Designing a nanobody against a bacterial 2-iminobutanoate/2-iminopropanoate deaminase

The site on this bacterial 2-iminobutanoate/2-iminopropanoate deaminase posed a problem of mixed chemistry. Its largely helical surface set lysines and glutamates beside hydrophobic side chains, so a binder had to cover nonpolar patches without leaving buried charges unpaired. All structures and binding effects here were predictions from computer models, not measurements.

Target sequence: MKNIKITCKNAPKAIGPYSHAVEASGKLLFVSGQLPVDPKTNKFVARGIVEQTQQALMNAKAILKTAGYELTDICKTTVFLSDIQNFTAMNQVYAEILGEVNPARSAFEVANLPLGALVEIELIASK

Starting nanobody: DVQLQASGGGSVQAGGSLRLSCVASQNLLSILSLGWYRQVPGSQRERVALIGRRFIDYAGSVEGRFTISRDNAKNSIYLQMNNLKPEDSAVYYCRAYAGQSYWGQGTQVTVSS

This is the structural model for those sequences.
Amino acid sequence: MKNIKITCKNAPKAIGPYSHAVEASGKLLFVSGQLPVDPKTNKFVARGIVEQTQQALMNAKAILKTAGYELTDICKTTVFLSDIQNFTAMNQVYAEILGEVNPARSAFEVANLPLGALVEIELIASK
Amino acid sequence: DVQLQASGGGSVQAGGSLRLSCVASQNLLSILSLGWYRQVPGSQRERVALIGRRFIDYAGSVEGRFTISRDNAKNSIYLQMNNLKPEDSAVYYCRAYAGQSYWGQGTQVTVSS
């Protein structure tokens, strides 16, 4: 089943690596929010937003592959930030990995994240 | 605007190897990610490999057999394809992502049994 990206002319233009909507009709996989924890050591990556975003997405990728999914199957993401000032740097790492996939996305600041993380990422895939 | 020139396709027997090349018109450091895709007539274009600054990903069907690499001095990316199978026959395209996608012309790979 193919995820279908929707663009609406009567809505504000998407100004990032996301779609207005994604229509998905395949088998759903719900991936729990990924914190920037190194799976080799089970230790938190106490680095900046770039390294933490990379690790969170790498963890999500590993889970997708285990379930028989690909990164290109992602239809929805939610990005939780501890500080909205980190949005641009997070978005550059995100776009490198998911920019072509263009899932539907929410990204916003929360009061706190577990472990004092700068970012947590959850996602849904469909195929 | 990024211009891409892909080359290196051809015919090979199963088990053989080919190396695809793609030359970009501008410095690769300004590009967020680069990739190789393939398409069989009547099918959707499939991503087979992606390379970014800190990230490499392969489709499950090619992992362990294909290797993507980049040479920033030559503004080029490569796809080393080893242990080729008839199922790998397709038109291969390179892609650059820099806020939007830019596509090269396809190069045909044909793997005979």

Numbering ran sequentially along each chain, without an antibody scheme. A script chose the replacements, and each candidate was built on, and compared with, the best design so far.

The first candidate carried Leu32→Asn in CDR1, where leucine grazed the target's Ala95 and Glu96. The replacement was predicted to weaken binding. Asparagine settled against Ala95, but the binder's Gln44 lost its hydrogen bond to target Lys2, and its Asp57 lost a salt bridge to target Lys65. Those distant losses may have outweighed the closer fit.

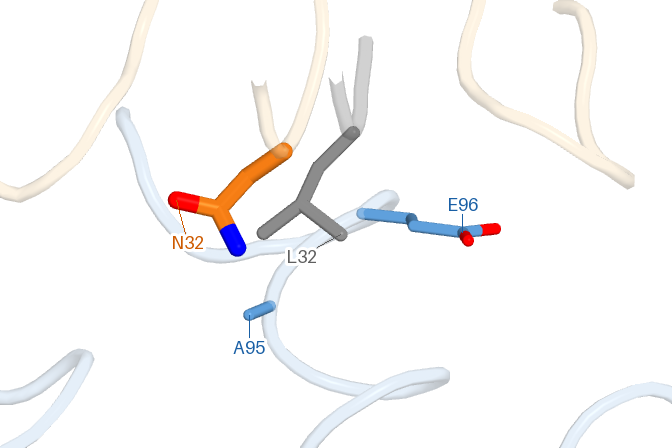
Leu32→Asn near target Ala95 and Glu96, with the old side chain gray, the new one orange and target residues blue. Throughout, dashed lines are the polar contacts of just the one model drawn; some don't hold up in repeat predictions, and the text doesn't count them.

Leu50→Ile altered a CDR2 residue in light contact with the target's Glu96 and Ile97. It rendered the binder less potent in the model. Isoleucine kept those contacts and the binder's Leu32 reached target Gln92, but the backbone hydrogen bond from binder Tyr58 to target Lys65 disappeared. Branching nearer the backbone may have shifted the loop.

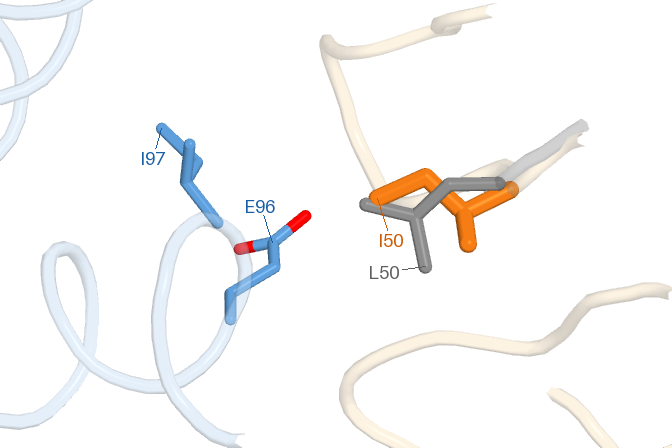
Leu50→Ile beside target Glu96 and Ile97.

Arg53→His and Asp57→Phe came together in CDR2. Arginine had a backbone hydrogen bond with the target's Glu96, while aspartate lay against Lys61 and Leu71 and formed salt bridges with Lys61 and Lys65. With this pair, affinity was expected to fall sharply. No reliable complex emerged. Removing the lysines' charge partner was a plausible cause, though histidine could also have contributed.

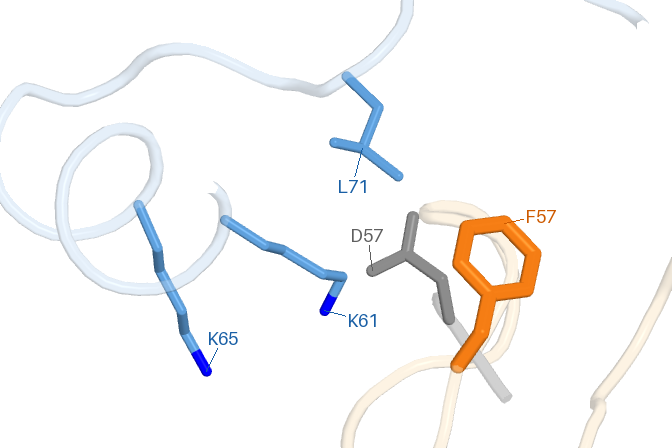
Asp57→Phe among target Lys61, Lys65 and Leu71.

Tyr58→Phe in CDR2 accompanied Tyr97→Ile in CDR3. The former tyrosine had a backbone hydrogen bond with the target's Lys65, and the latter rested on Gly99. The pair was predicted to weaken binding greatly. The binding mode became uncertain and neither replacement could be singled out, although a flat ring may have suited the exposed backbone at glycine better than isoleucine did.

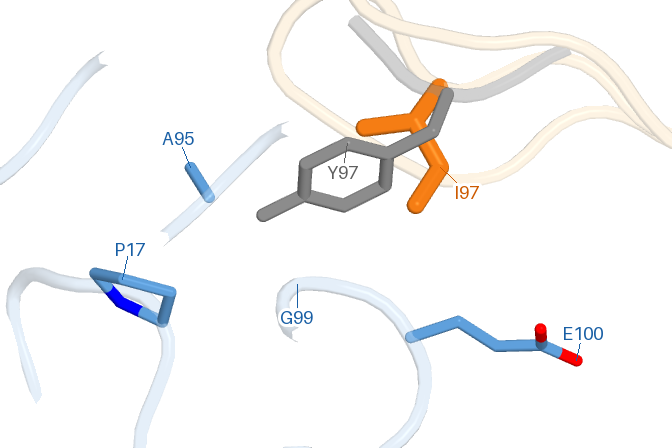
Tyr97→Ile, overlaid on the earlier design's pose, with target Pro17, Ala95, Gly99 and Glu100.

Another candidate joined Leu32→Asn, at the position brushing the target's Ala95 and Glu96, with Ile56→Thr in CDR2, where a backbone hydrogen bond reached target Lys61. These rendered the binder less potent by prediction. Both positions kept their contacts, leaving the decline unexplained. Asn32 had already been unfavorable alone, so threonine was not necessarily responsible.

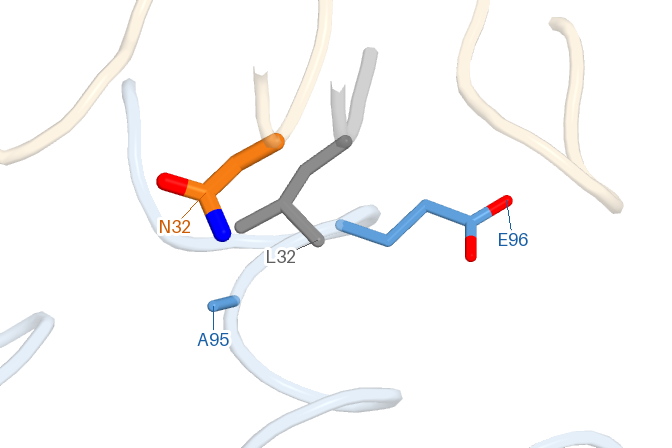
Leu32→Asn next to target Ala95 and Glu96.

Arg53→His was next paired with Tyr58→Asp, at positions with backbone hydrogen bonds to the target's Glu96 and Lys65, respectively. With both in place, expected affinity dropped steeply. The model could not place the binder with confidence. The pair shifted CDR2 toward negative charge, perhaps a poor match for nearby target glutamates.

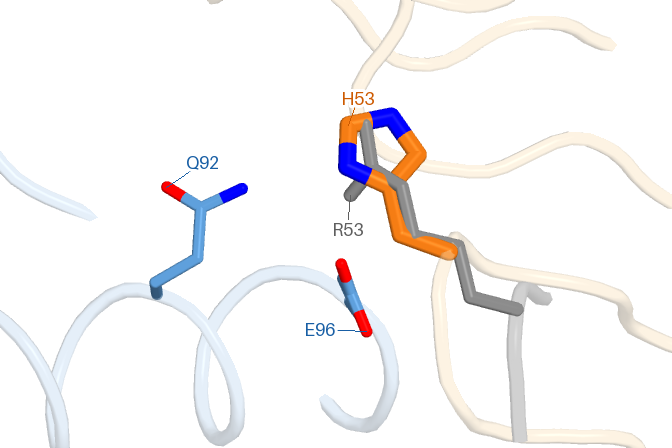
Arg53→His near target Gln92 and Glu96.

Leu50→Phe put a ring where leucine skimmed the target's Glu96 and Ile97. It weakened predicted binding. Phenylalanine also grazed target Glu100, and the binder's Arg53 came to rest on Glu96. These added contacts did not account for the result.

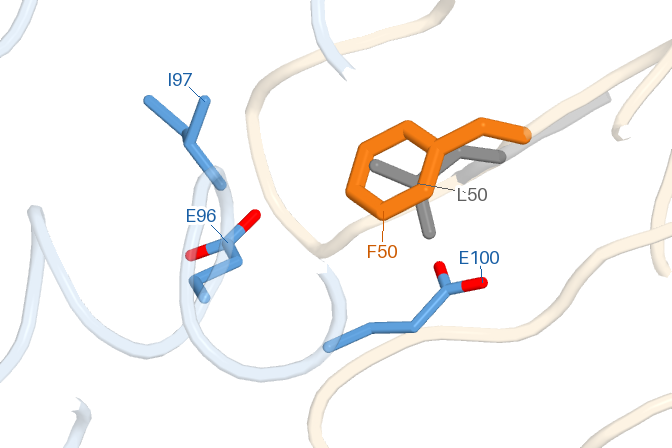
Leu50→Phe with target Glu96, Ile97 and Glu100.

Ser33→Leu in CDR1 came with Ser101→Gln in CDR3. Ser33 lightly touched the target's Glu96, and Ser101 had no persistent contact. The combination rendered the binder far less potent in the prediction. No dependable pose was found. Leucine may have crowded the glutamate, but it was never tested alone.

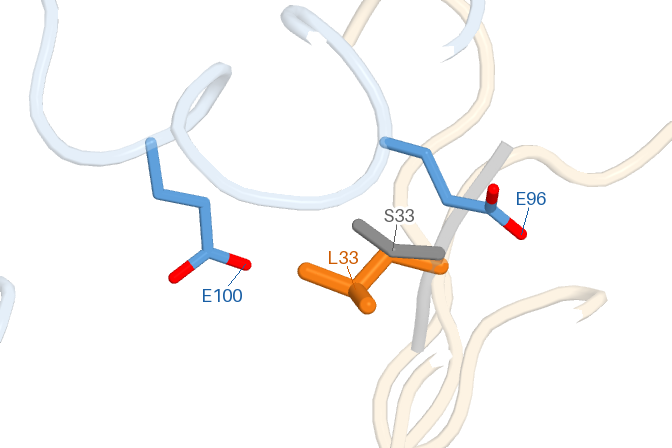
Ser33→Leu near target Glu96 and Glu100.

Tyr58→Leu exchanged a ring for a smaller aliphatic group at the position whose backbone bonded to the target's Lys65. With this replacement, affinity was expected to rise greatly, and the candidate became the best design so far. The hydrogen bond persisted and no new contact explained the gain. Leucine may have helped indirectly, by suiting the binder's own conformation.

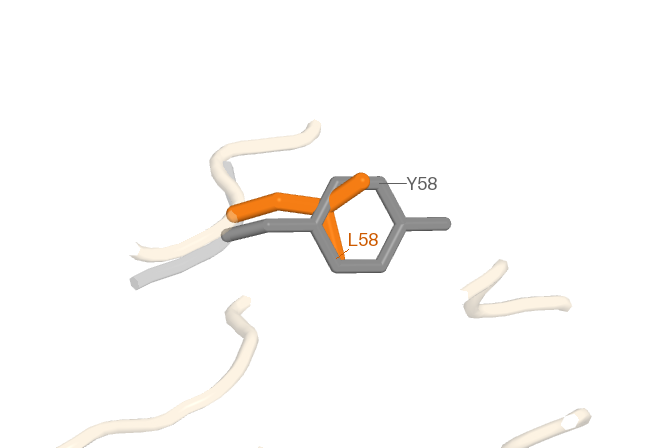
Tyr58→Leu, with no target residue close enough to be drawn.

On the Leu58 design, Leu50→Tyr was combined with Tyr97→Ala. Leu50 grazed the target's Glu96 and Ile97, while Tyr97 now covered both Gly99 and Glu100. The pair was predicted to weaken binding severely. The complex could not be modelled reliably. Alanine probably left that patch uncovered, though the tyrosine at 50 may have shared the blame.

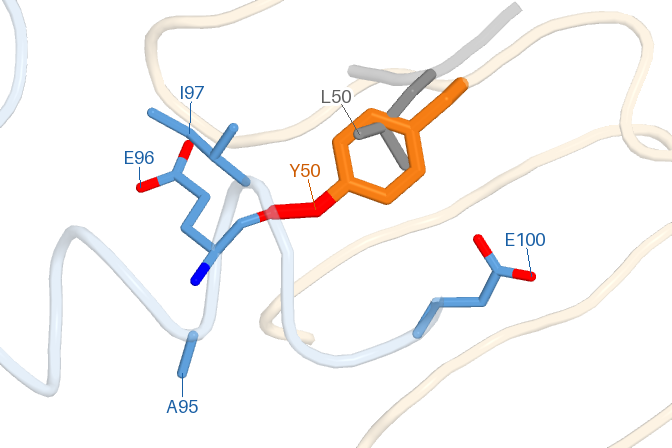
Leu50→Tyr with target Ala95, Glu96, Ile97 and Glu100.

Leu58→Asp and Ala59→Asn changed neighbors in CDR2. Leucine made the backbone bond to the target's Lys65, and alanine brushed Lys65 and Glu70. Together they rendered the binder much less potent in the model. Its placement was left in doubt. Both candidates containing Asp58 had now fared badly, suggesting that an acid was unwelcome there, although each carried another replacement.

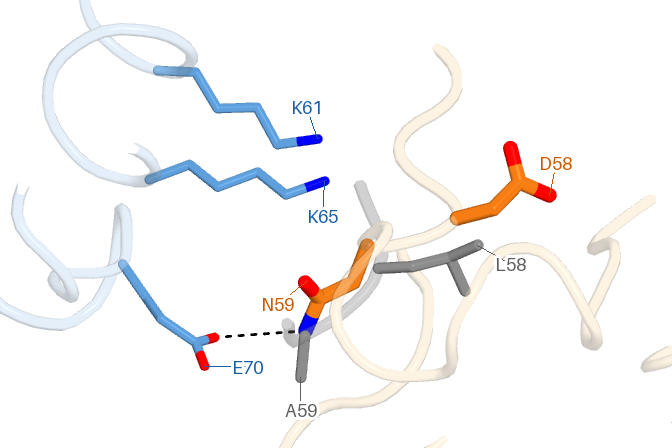
Leu58→Asp and Ala59→Asn near target Lys61, Lys65 and Glu70.

Arg54→Trp and Ile56→Val also lay in CDR2. Arginine had backbone hydrogen bonds with the target's Gln54 and Glu96, and isoleucine had one with Lys61. With this pair, affinity was expected to increase, and both were carried forward alongside Leu58. The bonds survived, and tryptophan spread over target Val50, Gln54, Gln92, Val93 and Glu96. The binder's Phe55 moved from target Lys61 and Leu71 toward Gln54 and Leu57. Burial of the broad indole ring was a likely benefit, but its contribution could not be separated from valine's.

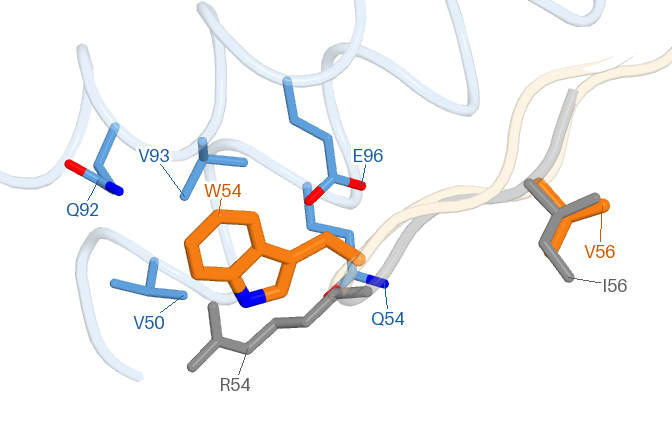
Arg54→Trp and Ile56→Val with target Val50, Gln54, Gln92, Val93 and Glu96.

Leu50→Trp replaced a leucine that by then sat against the target's Ile97. It improved predicted binding and was kept in the best design so far. Tryptophan lay against target Glu100, and the binder's Arg53 against Glu96. Binder Trp54 gave up target Val50 and its bond to Gln54 but reached Leu57 and Met58, perhaps a better hydrophobic seat. Since phenylalanine at 50 had been unfavorable in the starting design, the gain may have required indole's particular shape or the intervening replacements.

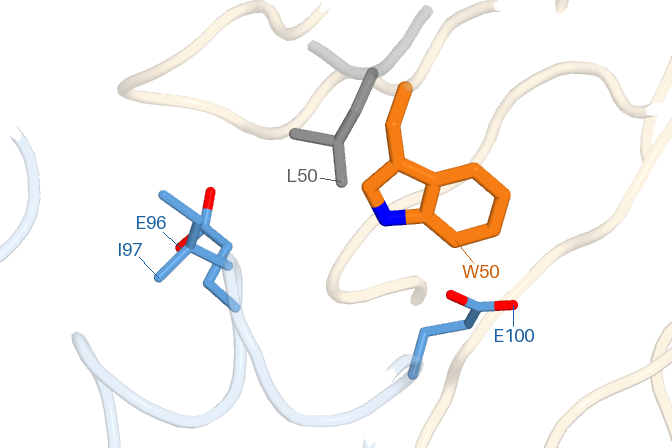
Leu50→Trp beside target Glu96, Ile97 and Glu100.

Phe55→Asn was paired with Asp57→Val in CDR2. Phenylalanine now rested on the target's Glu96 and Ile97, and aspartate still bridged Lys61 and Lys65 beside Leu71. The replacements rendered the binder far less potent by prediction. No trustworthy pose resulted. Losing nonpolar cover, the salt bridges or both could have been responsible.

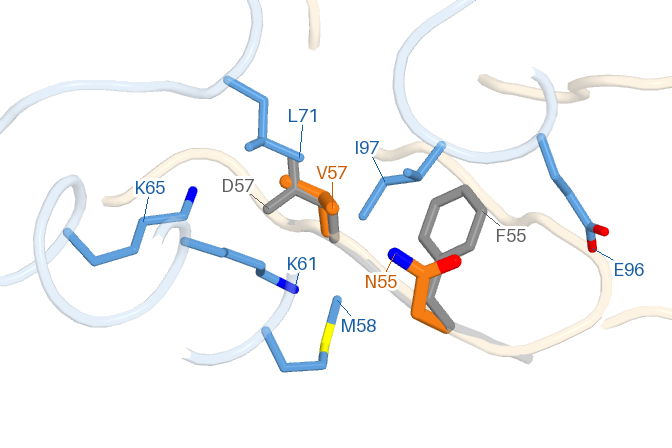
Phe55→Asn and Asp57→Val, overlaid on the earlier design's pose, with target Met58, Lys61, Lys65, Leu71, Glu96 and Ile97.

Tyr97→Pro and Ser101→Asp changed CDR3, where tyrosine covered the target's Gly99 and Glu100 and serine just reached Glu100. With these replacements, affinity was expected to decrease. Proline kept only Glu100, aspartate made no lasting contact, and the binder's Arg95 stopped packing against Glu100, although its Ser33 drew closer to target Glu96. Reduced coverage and repulsion between acids were both plausible causes.

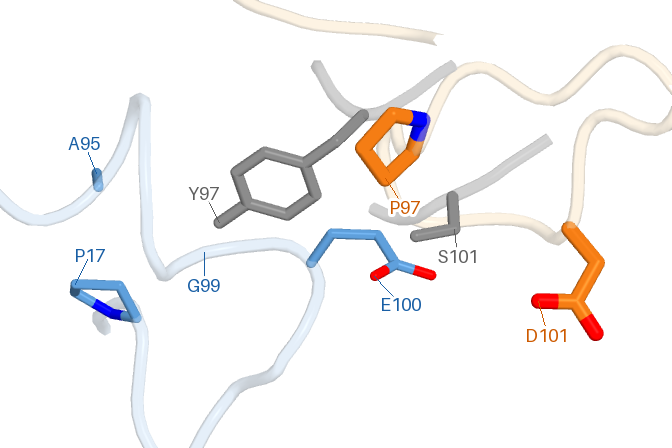
Tyr97→Pro and Ser101→Asp with target Pro17, Ala95, Gly99 and Glu100.

Gly52→Arg added a long, positive side chain to CDR2, where glycine lay just within reach of the target's Glu96. It was predicted to weaken binding greatly. The model found no convincing arrangement. Despite the complementary charge, there was probably too little room, or the loop needed glycine's backbone freedom.

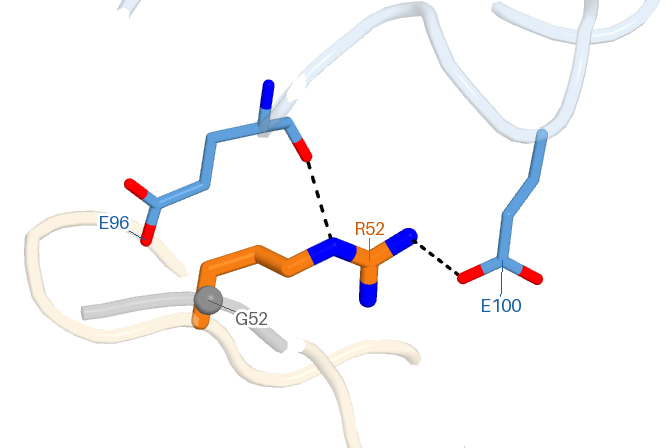
Gly52→Arg near target Glu96 and Glu100.

Ala59→Met lengthened a CDR2 side chain that skimmed the target's Lys65 and Glu70. It left the binder about equally potent in the model and was not adopted. Methionine made the same light contacts, suggesting that its extra length found nothing to fill.

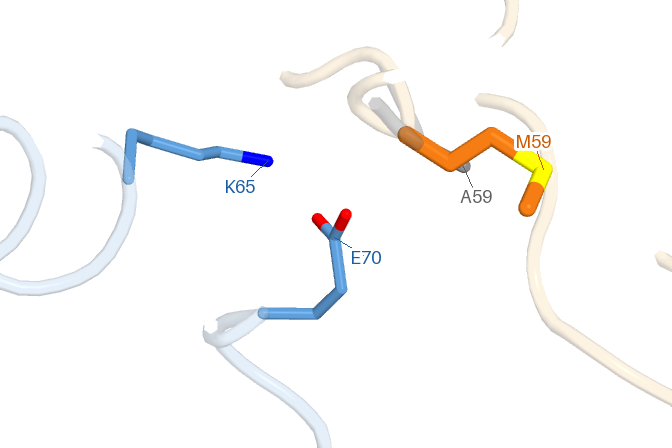
Ala59→Met beside target Lys65 and Glu70.

The best design overall carried Leu50→Trp, Arg54→Trp, Ile56→Val and Tyr58→Leu. Its interface was modelled with confidence, and it was predicted to bind far better than the starting nanobody.

Final nanobody: DVQLQASGGGSVQAGGSLRLSCVASQNLLSILSLGWYRQVPGSQRERVAWIGRWFVDLAGSVEGRFTISRDNAKNSIYLQMNNLKPEDSAVYYCRAYAGQSYWGQGTQVTVSS

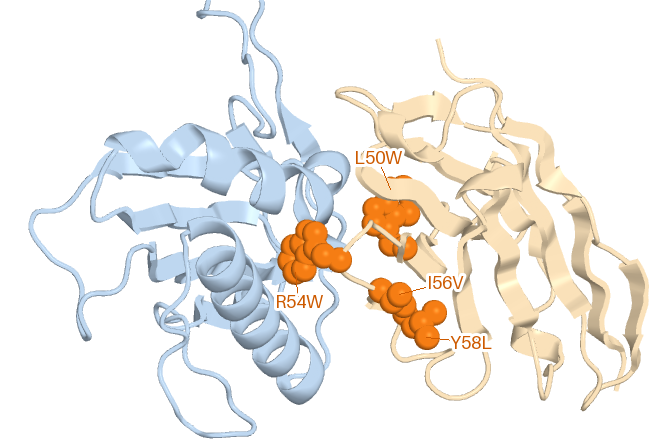
The final complex, with the target pale blue, the binder pale orange and side chains that differ from the start shown as orange spheres.

The predictions favored an interface carried mainly by CDR2, with large aromatic groups beside paired charges. The binder's Trp54 covered the target's Gln54, Leu57, Met58, Val93, Glu96 and Ile97, with binder Phe55 adjoining it on Glu96 and Ile97. Binder Asp57 supplied an acid for target Lys61 and Lys65, flanked by backbone hydrogen bonds from Val56 and Leu58. Leucine at 58 was strongly preferred to tyrosine, for reasons the contacts did not reveal. Target Glu100 was met by salt bridges from the binder's Arg47 and Arg95, a hydrogen bond from Tyr37, and the rings of Trp50 and Tyr97.

The predictions argued against arginine in place of the binder's Gly52, asparagine at 32, and isoleucine or phenylalanine at 50, while extra length at 59 brought nothing. On the less certain evidence of paired replacements, they also favored keeping a small residue at 33, arginine at 53, an aromatic ring at 55 and 97 and the acid at 57, and avoiding aspartate at 58 and 101.